Student: What are the two sequences?

Tutor: The target is a DUF5615 family PIN-like protein from Truepera sp., possibly one domain of it: MKFLTDEHIPPALLRGLLRERPKLDIAEVRKAGLVGKPDPLILERAAAEGRILITRDVSTMPDYAYARVKAGLPMPGVFIWRRKASIGEVLASLLLITAVSQEEEWDQQVIYVPLD

The starting binder is an antibody Fv: VH: DVQLQESGPSLVKPSQTLSLTCSVTGDSIIYDNWSWIRKFPGNRLEYMGYVSHKGSADYNPSLKSRISITRDTSKNQYYLDLNSVTTEDTATYYCANDKHFYWGQGTLVTVSA VL: DIVLTQSPATLSVTPGNSVSLSCRASQSIENNLHWYQQKSHESPRLLIKYADDPESGIPSRFSGSGSGTDFTLSINSVETEDFGMYFCQQDFEDLWTFGGGTKLEIK

Predicted structure:
């Protein structure tokens, strides 16, 4: 399962994921030269690399992700950090997702983490 | 290389409307939320409100009856209108991008007779 | 409204010493607390986002800690360029609020 994390995802989340799942392929907006880029460009890069986007952008990113789905454009999945959720809750939810699902299950999906 | 630049009058009379423009370069304003923030004498910061990527706005309740924030995507600009100003509206006004925490340079506006 | 209370209002320090600045929220905001520096005649500069995540390019002497209601900005070995105003800000809700600021000045 391949991820792209936005610039607001804390490094501690990435460390927690890689501690439990050392083989996860996680790219970071901070390291890919994408800091400050608009949401559509972030989604385009994620789609081009086959990555599920993990984001804290509750306000604008969902709309652009849905617009890609509506237009029939590639969107491997978007996982949105719920505004009021702790890092531990999000980490636990993402670890569960990686353990019990296949990457293709999230194609064209926008979901909020932690799961209900 | 996104830059935000405030422009407008530096002096406004009480009871008039304060109108400011934020000109954005280096990226399009279509994709994000764009806000106005002011700093009063004495260093108190107040978030005034924003215009969304959909063109809708939300405002600080303390200003809601007299504030309007709008955008013109063809000019890559967004605007503040503050009605019925008093001397208590004297402040440095900043435009800002909420997602990336970019700020303009600020423009001082004095409300005085 | 979520109220952010910063203390102290003014902090005098000799360069080379370390300091801590406090921000307290009126309700839990989880980690949705950000720290800014503002020097005279400059725009606010983001230092720390989400309580403990330094913005790119911020000197390592700046660090943040806390969650819930109590937050701290720490500056190890204060340099002369660090003097100015420091603000905390929350975005737990869509409309931001700011703390009253701490002025860091030379002793």
């Amino acid at each position: 399962m391949k991820f792209l994390t936005d610039e607001h995802i804390p490094p501690a989340l990435l460390r927690g994921l890689l501690r439990e799942r050392p083989k996860l392929d996680i790219a970071e907006v901070r390291k890919a030269g994408l800091v400050g880029k608009p949401d559509p460009l972030i989604l385009e890069r994620a789609a081009a690399e086959g990555r599920i986007l993990i984001t804290r952008d509750v306000s604008t990113m969902p709309d652009y992700a849905y617009a890609r789905v509506k237009a029939g454009l590639p969107m491997p999945g978007v996982f949105i950090w719920r505004r009021k959720a702790s890092i531990g809750e999000v980490l636990a939810s993402l670890l569960l997702i990686t353990a019990v699902s296949q990457e293709e299950e999230w194609d064209q999906q926008v979901i909020y983490v932690p799961l209900d | 290389d996104v830059q935000l630049q405030e422009s407008g009058p530096s002096l406004v009379k009480p009871s008039q409307t304060l109108s400011l423009t934020c000109s954005v370069t280096g990226d399009s304003i279509i994709y994000d939320n764009w806000s106005w923030i002011r700093k009063f004498p004495g260093n108190r910061l107040e978030y005034m409100g924003y215009v969304s990527h959909k063109g809708s706005a939300d405002y600080n309740p303390s200003l809601k009856s007299r504030i309007s924030i709008t955008r013109d995507t063809s000019k890559n600009q967004y605007y503040l209108d503050l009605n019925s100003v008093t001397t208590e509206d004297t402040a440095t006004y900043y435009c800002a991008n909420d997602k990336h925490f970019y700020w303009g340079q600020g423009t001082l506006v004095t409300v005085s007779a | 409204d979520i109220v952010l209370t910063q203390s102290p209002a003014t902090l005098s320090v000799t360069p080379g010493n370390s300091v801590s600045l406090s921000c307290r929220a009126s309700q839990s905001i989880e980690n949705n607390l950000h720290w800014y520096q503002q020097k005279s005649h400059e725009s606010p500069r983001l230092l720390i986002k989400y309580a403990d995540d330094p913005e790119s390019g911020i000197p390592s002497r700046f660090s943040g800690s806390g969650s819930g209601t109590d937050f701290t900005l720490s500056i190890n070995s204060v340099e002369t360029e660090d003097f100015g105003m420091y603000f905390c800000q929350q975005d737990f809700e869509d409309l931001w609020t700011f703390g009253g600021g701490t002025k860091l000045e030379i002793k």

Student: Where is the site?

Tutor: It spans target loops around His8, Gly36, Arg56 and Arg83, plus helical residues including Arg30, Asp39, Asp63 and Tyr64. H: and L: mark the binder's heavy and light chains, target residues have no prefix, and numbering is sequential along each chain. Nothing here is measured: structures are predicted, and outcomes follow a model's score for each variant's interface. Each trial is compared with the parent sequence, the best design so far.

Student: What does L:p.Asp91Gln do in CDR-L3?

Tutor: It is level with the parent sequence by the score and is not kept. Both side chains only graze Arg83, so the negative charge seems to add little.

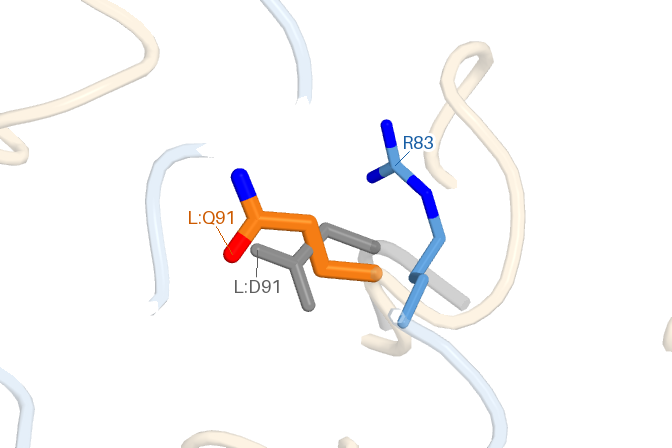
L:p.Asp91Gln near Arg83, with the old side chain gray, the new one orange and target residues blue. In every panel, a dashed line is a polar contact in that particular model; the text counts only contacts that most of the models share.

Student: And H:p.His100Tyr in CDR-H3?

Tutor: That is inferior by the score. Histidine hydrogen-bonds to Glu7 and rests against Gly36. Tyrosine lies against both and bonds to the Lys37 backbone, but gives up the Glu7 bond. Despite gains elsewhere, H:Lys99 loses its packing on Asp57 and H:Phe101 on His8, so the larger ring may unsettle the loop.

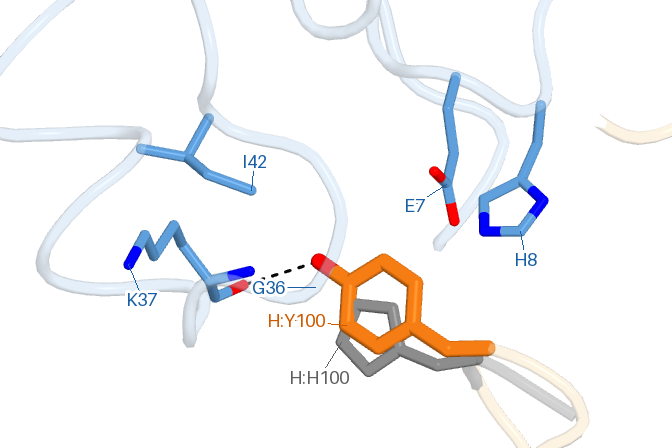
H:p.His100Tyr with Glu7, His8, Gly36 and Lys37.

Student: How does H:p.Ile30Leu fare in CDR-H1?

Tutor: By the score it is far inferior. Isoleucine bonds to Tyr64 through its backbone, while the leucine variant cannot be placed reliably on the target. Leucine has the same backbone, so the contacts don't explain this. Isoleucine's branching may help shape the loop.

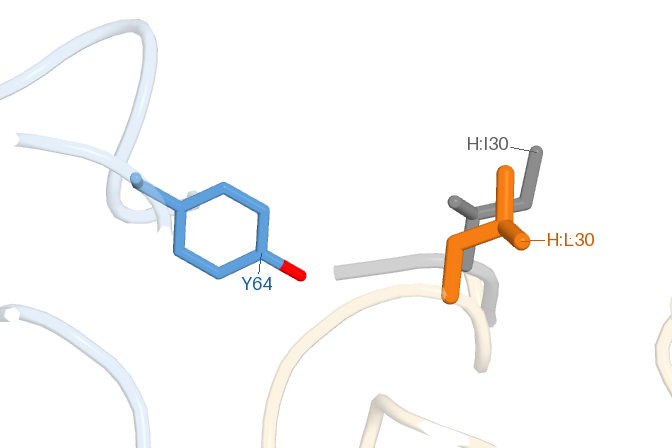
H:p.Ile30Leu near Tyr64.

Student: What about H:p.Asp27Tyr in that loop?

Tutor: The score is essentially unchanged, and the parent sequence stays. Tyrosine leans on Pro38 as aspartate does. Rings often stack well on proline, but neither that nor a new bond from L:Asn32 to Arg56 brings a clear benefit.

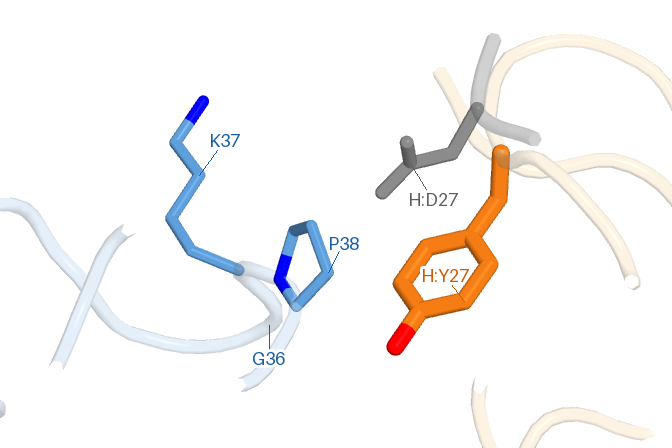
H:p.Asp27Tyr with Gly36, Lys37 and Pro38.

Student: And L:p.Asp94Ser in CDR-L3?

Tutor: It ties by the score and is set aside. Aspartate's salt bridge to Arg83 gives way to a glancing contact. Neighbouring L:Glu93 gains a bridge to Lys84, which may compensate.

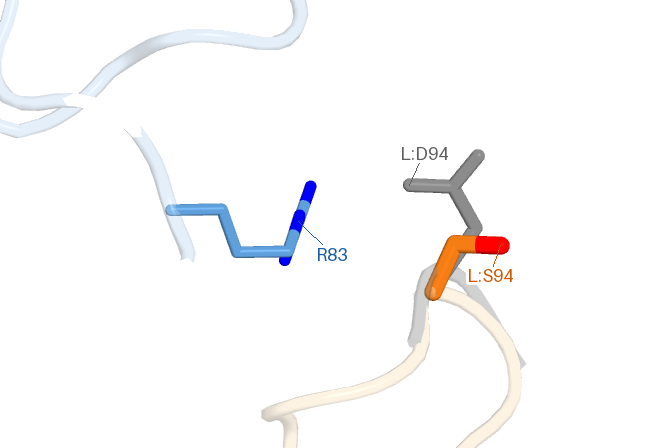
L:p.Asp94Ser near Arg83.

Student: What happens with H:p.Ser56Lys in CDR-H2 and L:p.Phe92Leu in CDR-L3?

Tutor: The pair is far superior by the score and enters the parent sequence. Phenylalanine lies against Lys84. Leucine fits against both Arg83 and Lys84 and adds a backbone hydrogen bond to Arg83, while L:Glu30 gains contact with Ala85. The smaller side chain may let the loops settle closer. Neither residue at H:56 touches the target consistently, but no trial separates the swaps, so they share the credit.

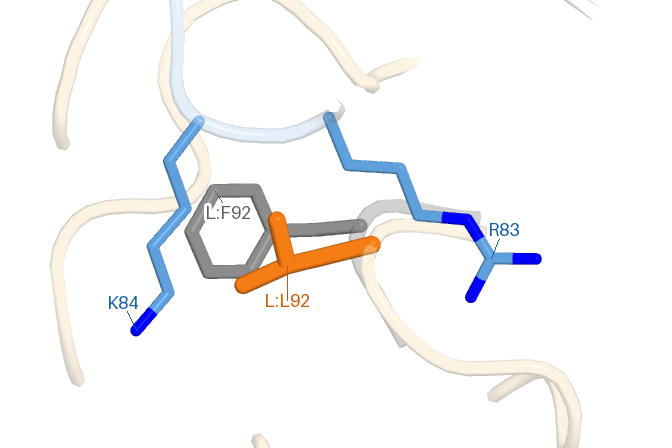
L:p.Phe92Leu with Arg83 and Lys84.

Student: How about H:p.Ile30Trp with L:p.Tyr50Asp in CDR-L2?

Tutor: Together they are far inferior by the score. No dependable binding arrangement emerges. The swaps add bulk at the residue that bonds to Tyr64 and remove a ring lying against His8 and Arg56. Either could be responsible.

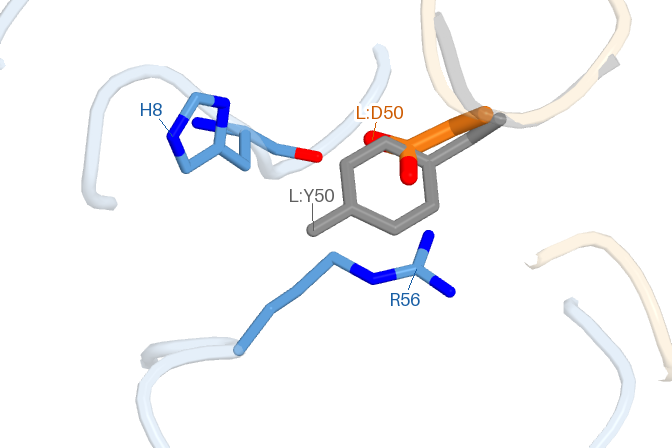
L:p.Tyr50Asp overlaid on the parent sequence's pose, with His8 and Arg56.

Student: And H:p.Tyr102Lys in CDR-H3 with L:p.Asp91Glu?

Tutor: The score hardly moves, so neither is kept. Tyrosine only brushes Gly36, and lysine finds no lasting partner. Glutamate, though longer than aspartate, still just skims Arg83. Both positions look peripheral.

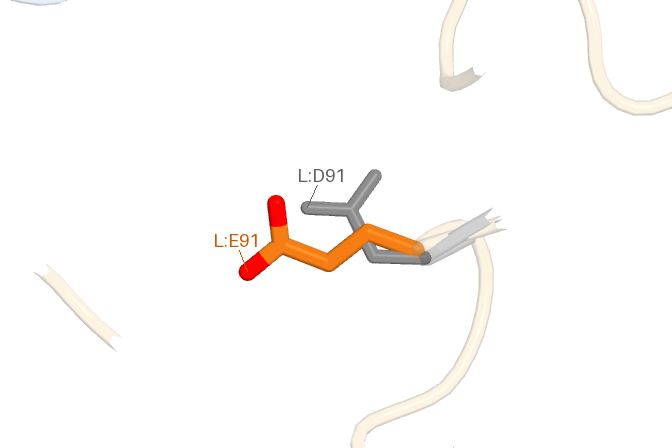
L:p.Asp91Glu, with no target residue near enough to draw.

Student: What comes of H:p.Asn33His in CDR-H1?

Tutor: It is superior by the score and joins the parent sequence. Histidine, like asparagine, makes only faint contact with Ser59 and Thr60. However, L:Asp94 gains a hydrogen bond to Ser59, so the effect may be indirect, with the ring adjusting how nearby loops sit.

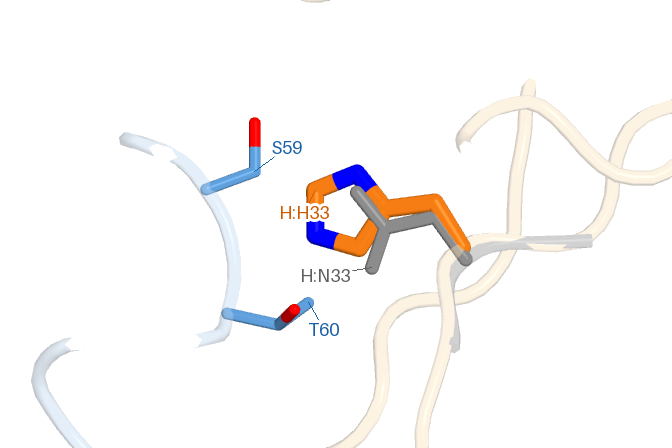
H:p.Asn33His with Ser59 and Thr60.

Student: What does L:p.Tyr50Trp give?

Tutor: An inferior design, by the score. Tryptophan covers His8 and Arg56 as tyrosine does, but H:Phe101 loses His8, and L:Lys49 loses its hydrogen bonds to His8 and the Glu7 backbone. The wider ring probably displaces these neighbours.

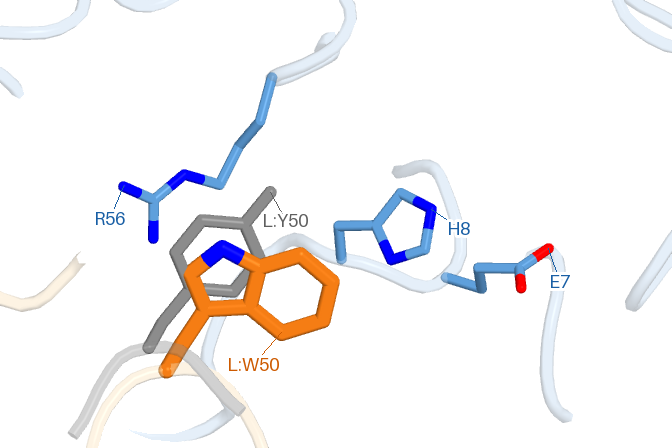
L:p.Tyr50Trp with Glu7, His8 and Arg56.

Student: And L:p.Glu30Asp in CDR-L1?

Tutor: The score puts it far inferior to the parent sequence. Glutamate stretches along Lys84, Ala85 and Ser86, whereas aspartate, one carbon shorter, reaches only Lys84. The charge is the same, which points to reach as the difference.

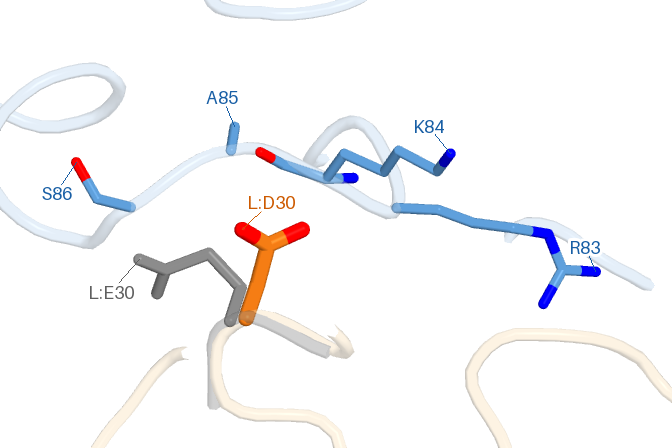
L:p.Glu30Asp with Arg83, Lys84, Ala85 and Ser86.

Student: What about H:p.His33Ser with L:p.Tyr50His?

Tutor: That combination is far inferior by the score. Serine loses the light touch on Ser59 and Thr60, and the bond from L:Asp94 to Ser59 disappears. Histidine at L:50 still meets His8 and Arg56, but L:Lys49 no longer bonds to His8. Both smaller residues may support their neighbours less well, though their effects cannot be separated.

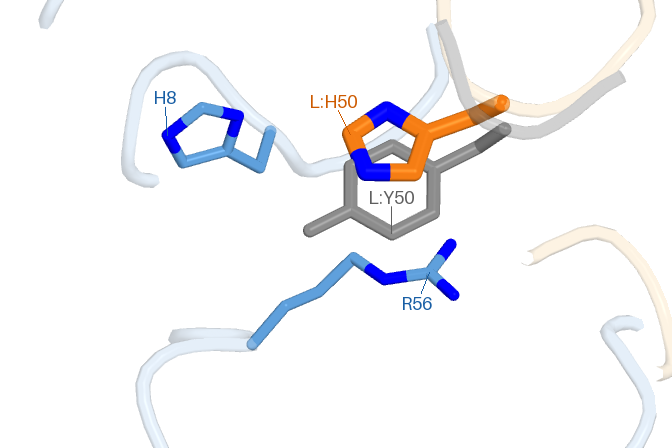
L:p.Tyr50His with His8 and Arg56.

Student: How does L:p.Asp53Tyr do in CDR-L2?

Tutor: By the score it is superior, and it becomes the parent sequence. Aspartate forms a salt bridge with Arg30. Tyrosine instead bonds to the Glu7 backbone and lies across His8, Pro10 and Pro11, whose rings offer a good surface for an aromatic residue. L:Lys49 also no longer sits near the like-charged Arg30. These changes apparently outweigh the lost bridge.

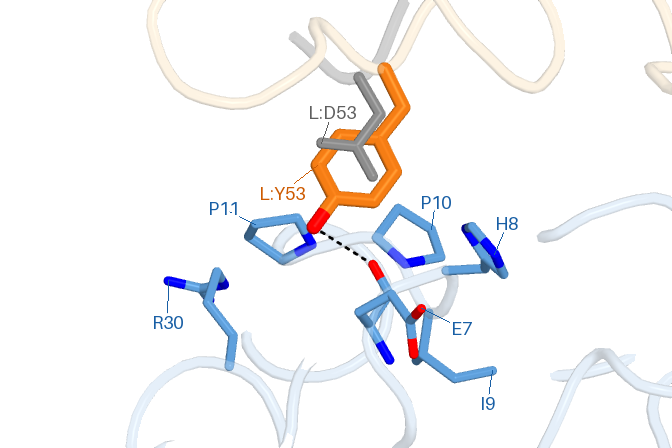
L:p.Asp53Tyr with Glu7, His8, Pro10, Pro11 and Arg30.

Student: And the framework swap L:p.Lys49Glu?

Tutor: It comes out inferior by the score. Lysine bonds to the Glu7 backbone and both bonds to and packs against His8. Glutamate keeps only the His8 bond, and normally cannot donate a hydrogen to a backbone carbonyl. L:Tyr53 also trades its Glu7 bond for contacts with Arg30, apparently a poor exchange.

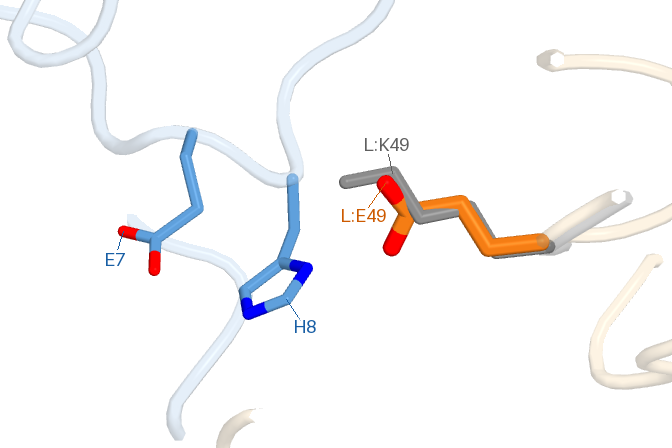
L:p.Lys49Glu with Glu7 and His8.

Student: What does L:p.Glu30Val do?

Tutor: Valine is inferior by the score. Like aspartate, it retains Lys84 but misses Ala85 and Ser86, and here L:Leu92 loses Lys84 too. Two short side chains of different chemistry falling behind suggests that glutamate's length matters.

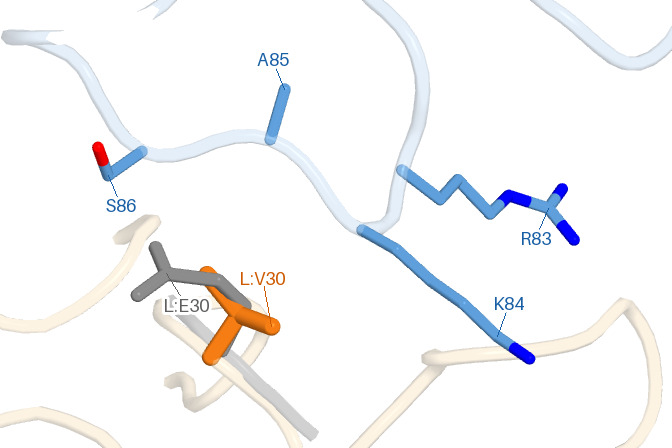
L:p.Glu30Val with Arg83, Lys84, Ala85 and Ser86.

Student: And H:p.Lys99Tyr in CDR-H3?

Tutor: The result is far inferior by the score. Lysine forms salt bridges with both Asp39 and Asp57, and its backbone bonds to His8. With tyrosine, the predicted placement becomes uncertain. A bulky neutral ring probably cannot replace a positive charge between two acids.

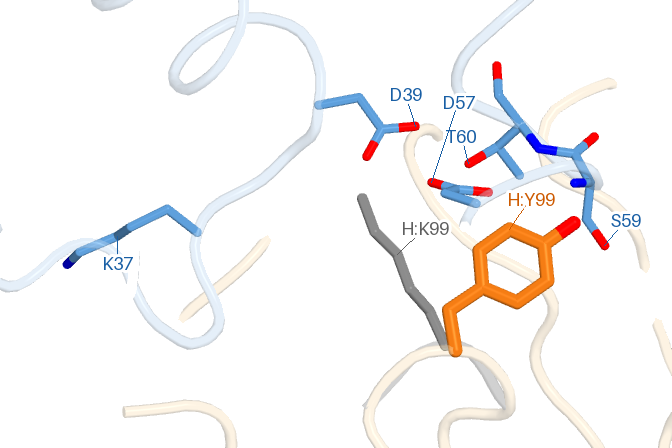
H:p.Lys99Tyr overlaid on the parent sequence's pose, with Lys37, Asp39, Asp57, Ser59 and Thr60.

Student: What about L:p.Asn31His in CDR-L1 with L:p.Asp94Gly?

Tutor: By the score, the pair is inferior. Asparagine hydrogen-bonds to Arg56, which histidine only grazes. Glycine gives up aspartate's bond to Ser59 and its bridge to Arg83. Either loss could matter. The earlier tie with serine at L:94 does not settle it, since that parent sequence lacked the Ser59 bond.

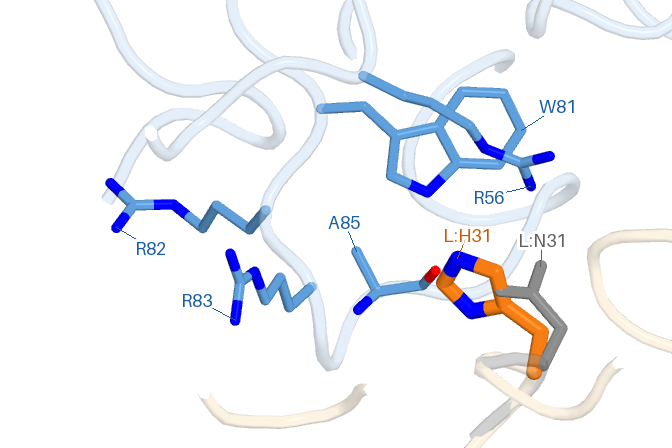
L:p.Asn31His with Arg56, Trp81, Arg83 and Ala85.

Student: Which design is best overall?

Tutor: The one carrying H:p.Asn33His, H:p.Ser56Lys, L:p.Asp53Tyr and L:p.Phe92Leu. It is far superior to the start by the score, with a confidently predicted interface, though real binding is unknown.

Its sequence is: VH: DVQLQESGPSLVKPSQTLSLTCSVTGDSIIYDHWSWIRKFPGNRLEYMGYVSHKGKADYNPSLKSRISITRDTSKNQYYLDLNSVTTEDTATYYCANDKHFYWGQGTLVTVSA VL: DIVLTQSPATLSVTPGNSVSLSCRASQSIENNLHWYQQKSHESPRLLIKYADYPESGIPSRFSGSGSGTDFTLSINSVETEDFGMYFCQQDLEDLWTFGGGTKLEIK

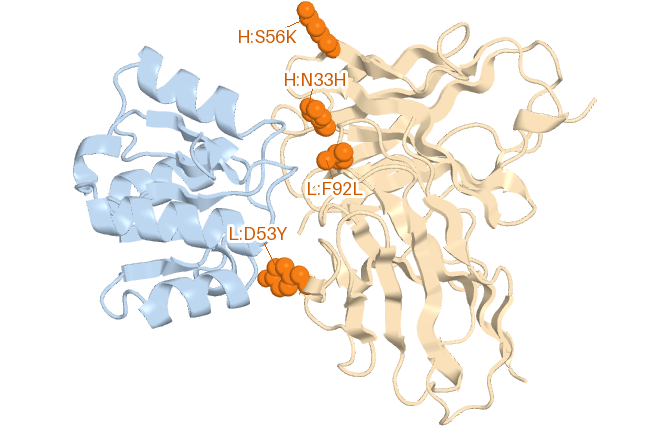
The final complex, with the target pale blue, the binder pale orange and side chains that differ from the start as orange spheres.

Student: So what does this target want from a binder?

Tutor: The predictions favor a positive charge at H:99, between Asp39 and Asp57. Around Glu7 and His8, they favor hydrogen-bond donors, H:His100 and L:Lys49, alongside the rings of H:Phe101 and L:Tyr50, with L:Tyr53 extending onto Pro10 and Pro11. Along Arg83 to Ser86, they favor a long L:Glu30 and leucine at L:92, the latter tested only alongside H:Lys56. They also favor H:Ile30 and H:His33, perhaps for loop shape.

The best design keeps L:Asn31 on Arg56 and L:Asp94 on Ser59 and Arg83. H:Tyr31, H:His53 and H:Lys54 cover the patch around Asp63 and Tyr64, but no trial tests them. H:27, L:91 and H:102 appear tolerant of the swaps tried.

The predictions argue against larger rings at H:100 or L:50, shorter side chains at L:30, reversing the charge at L:49, and replacing H:Lys99 or H:Ile30.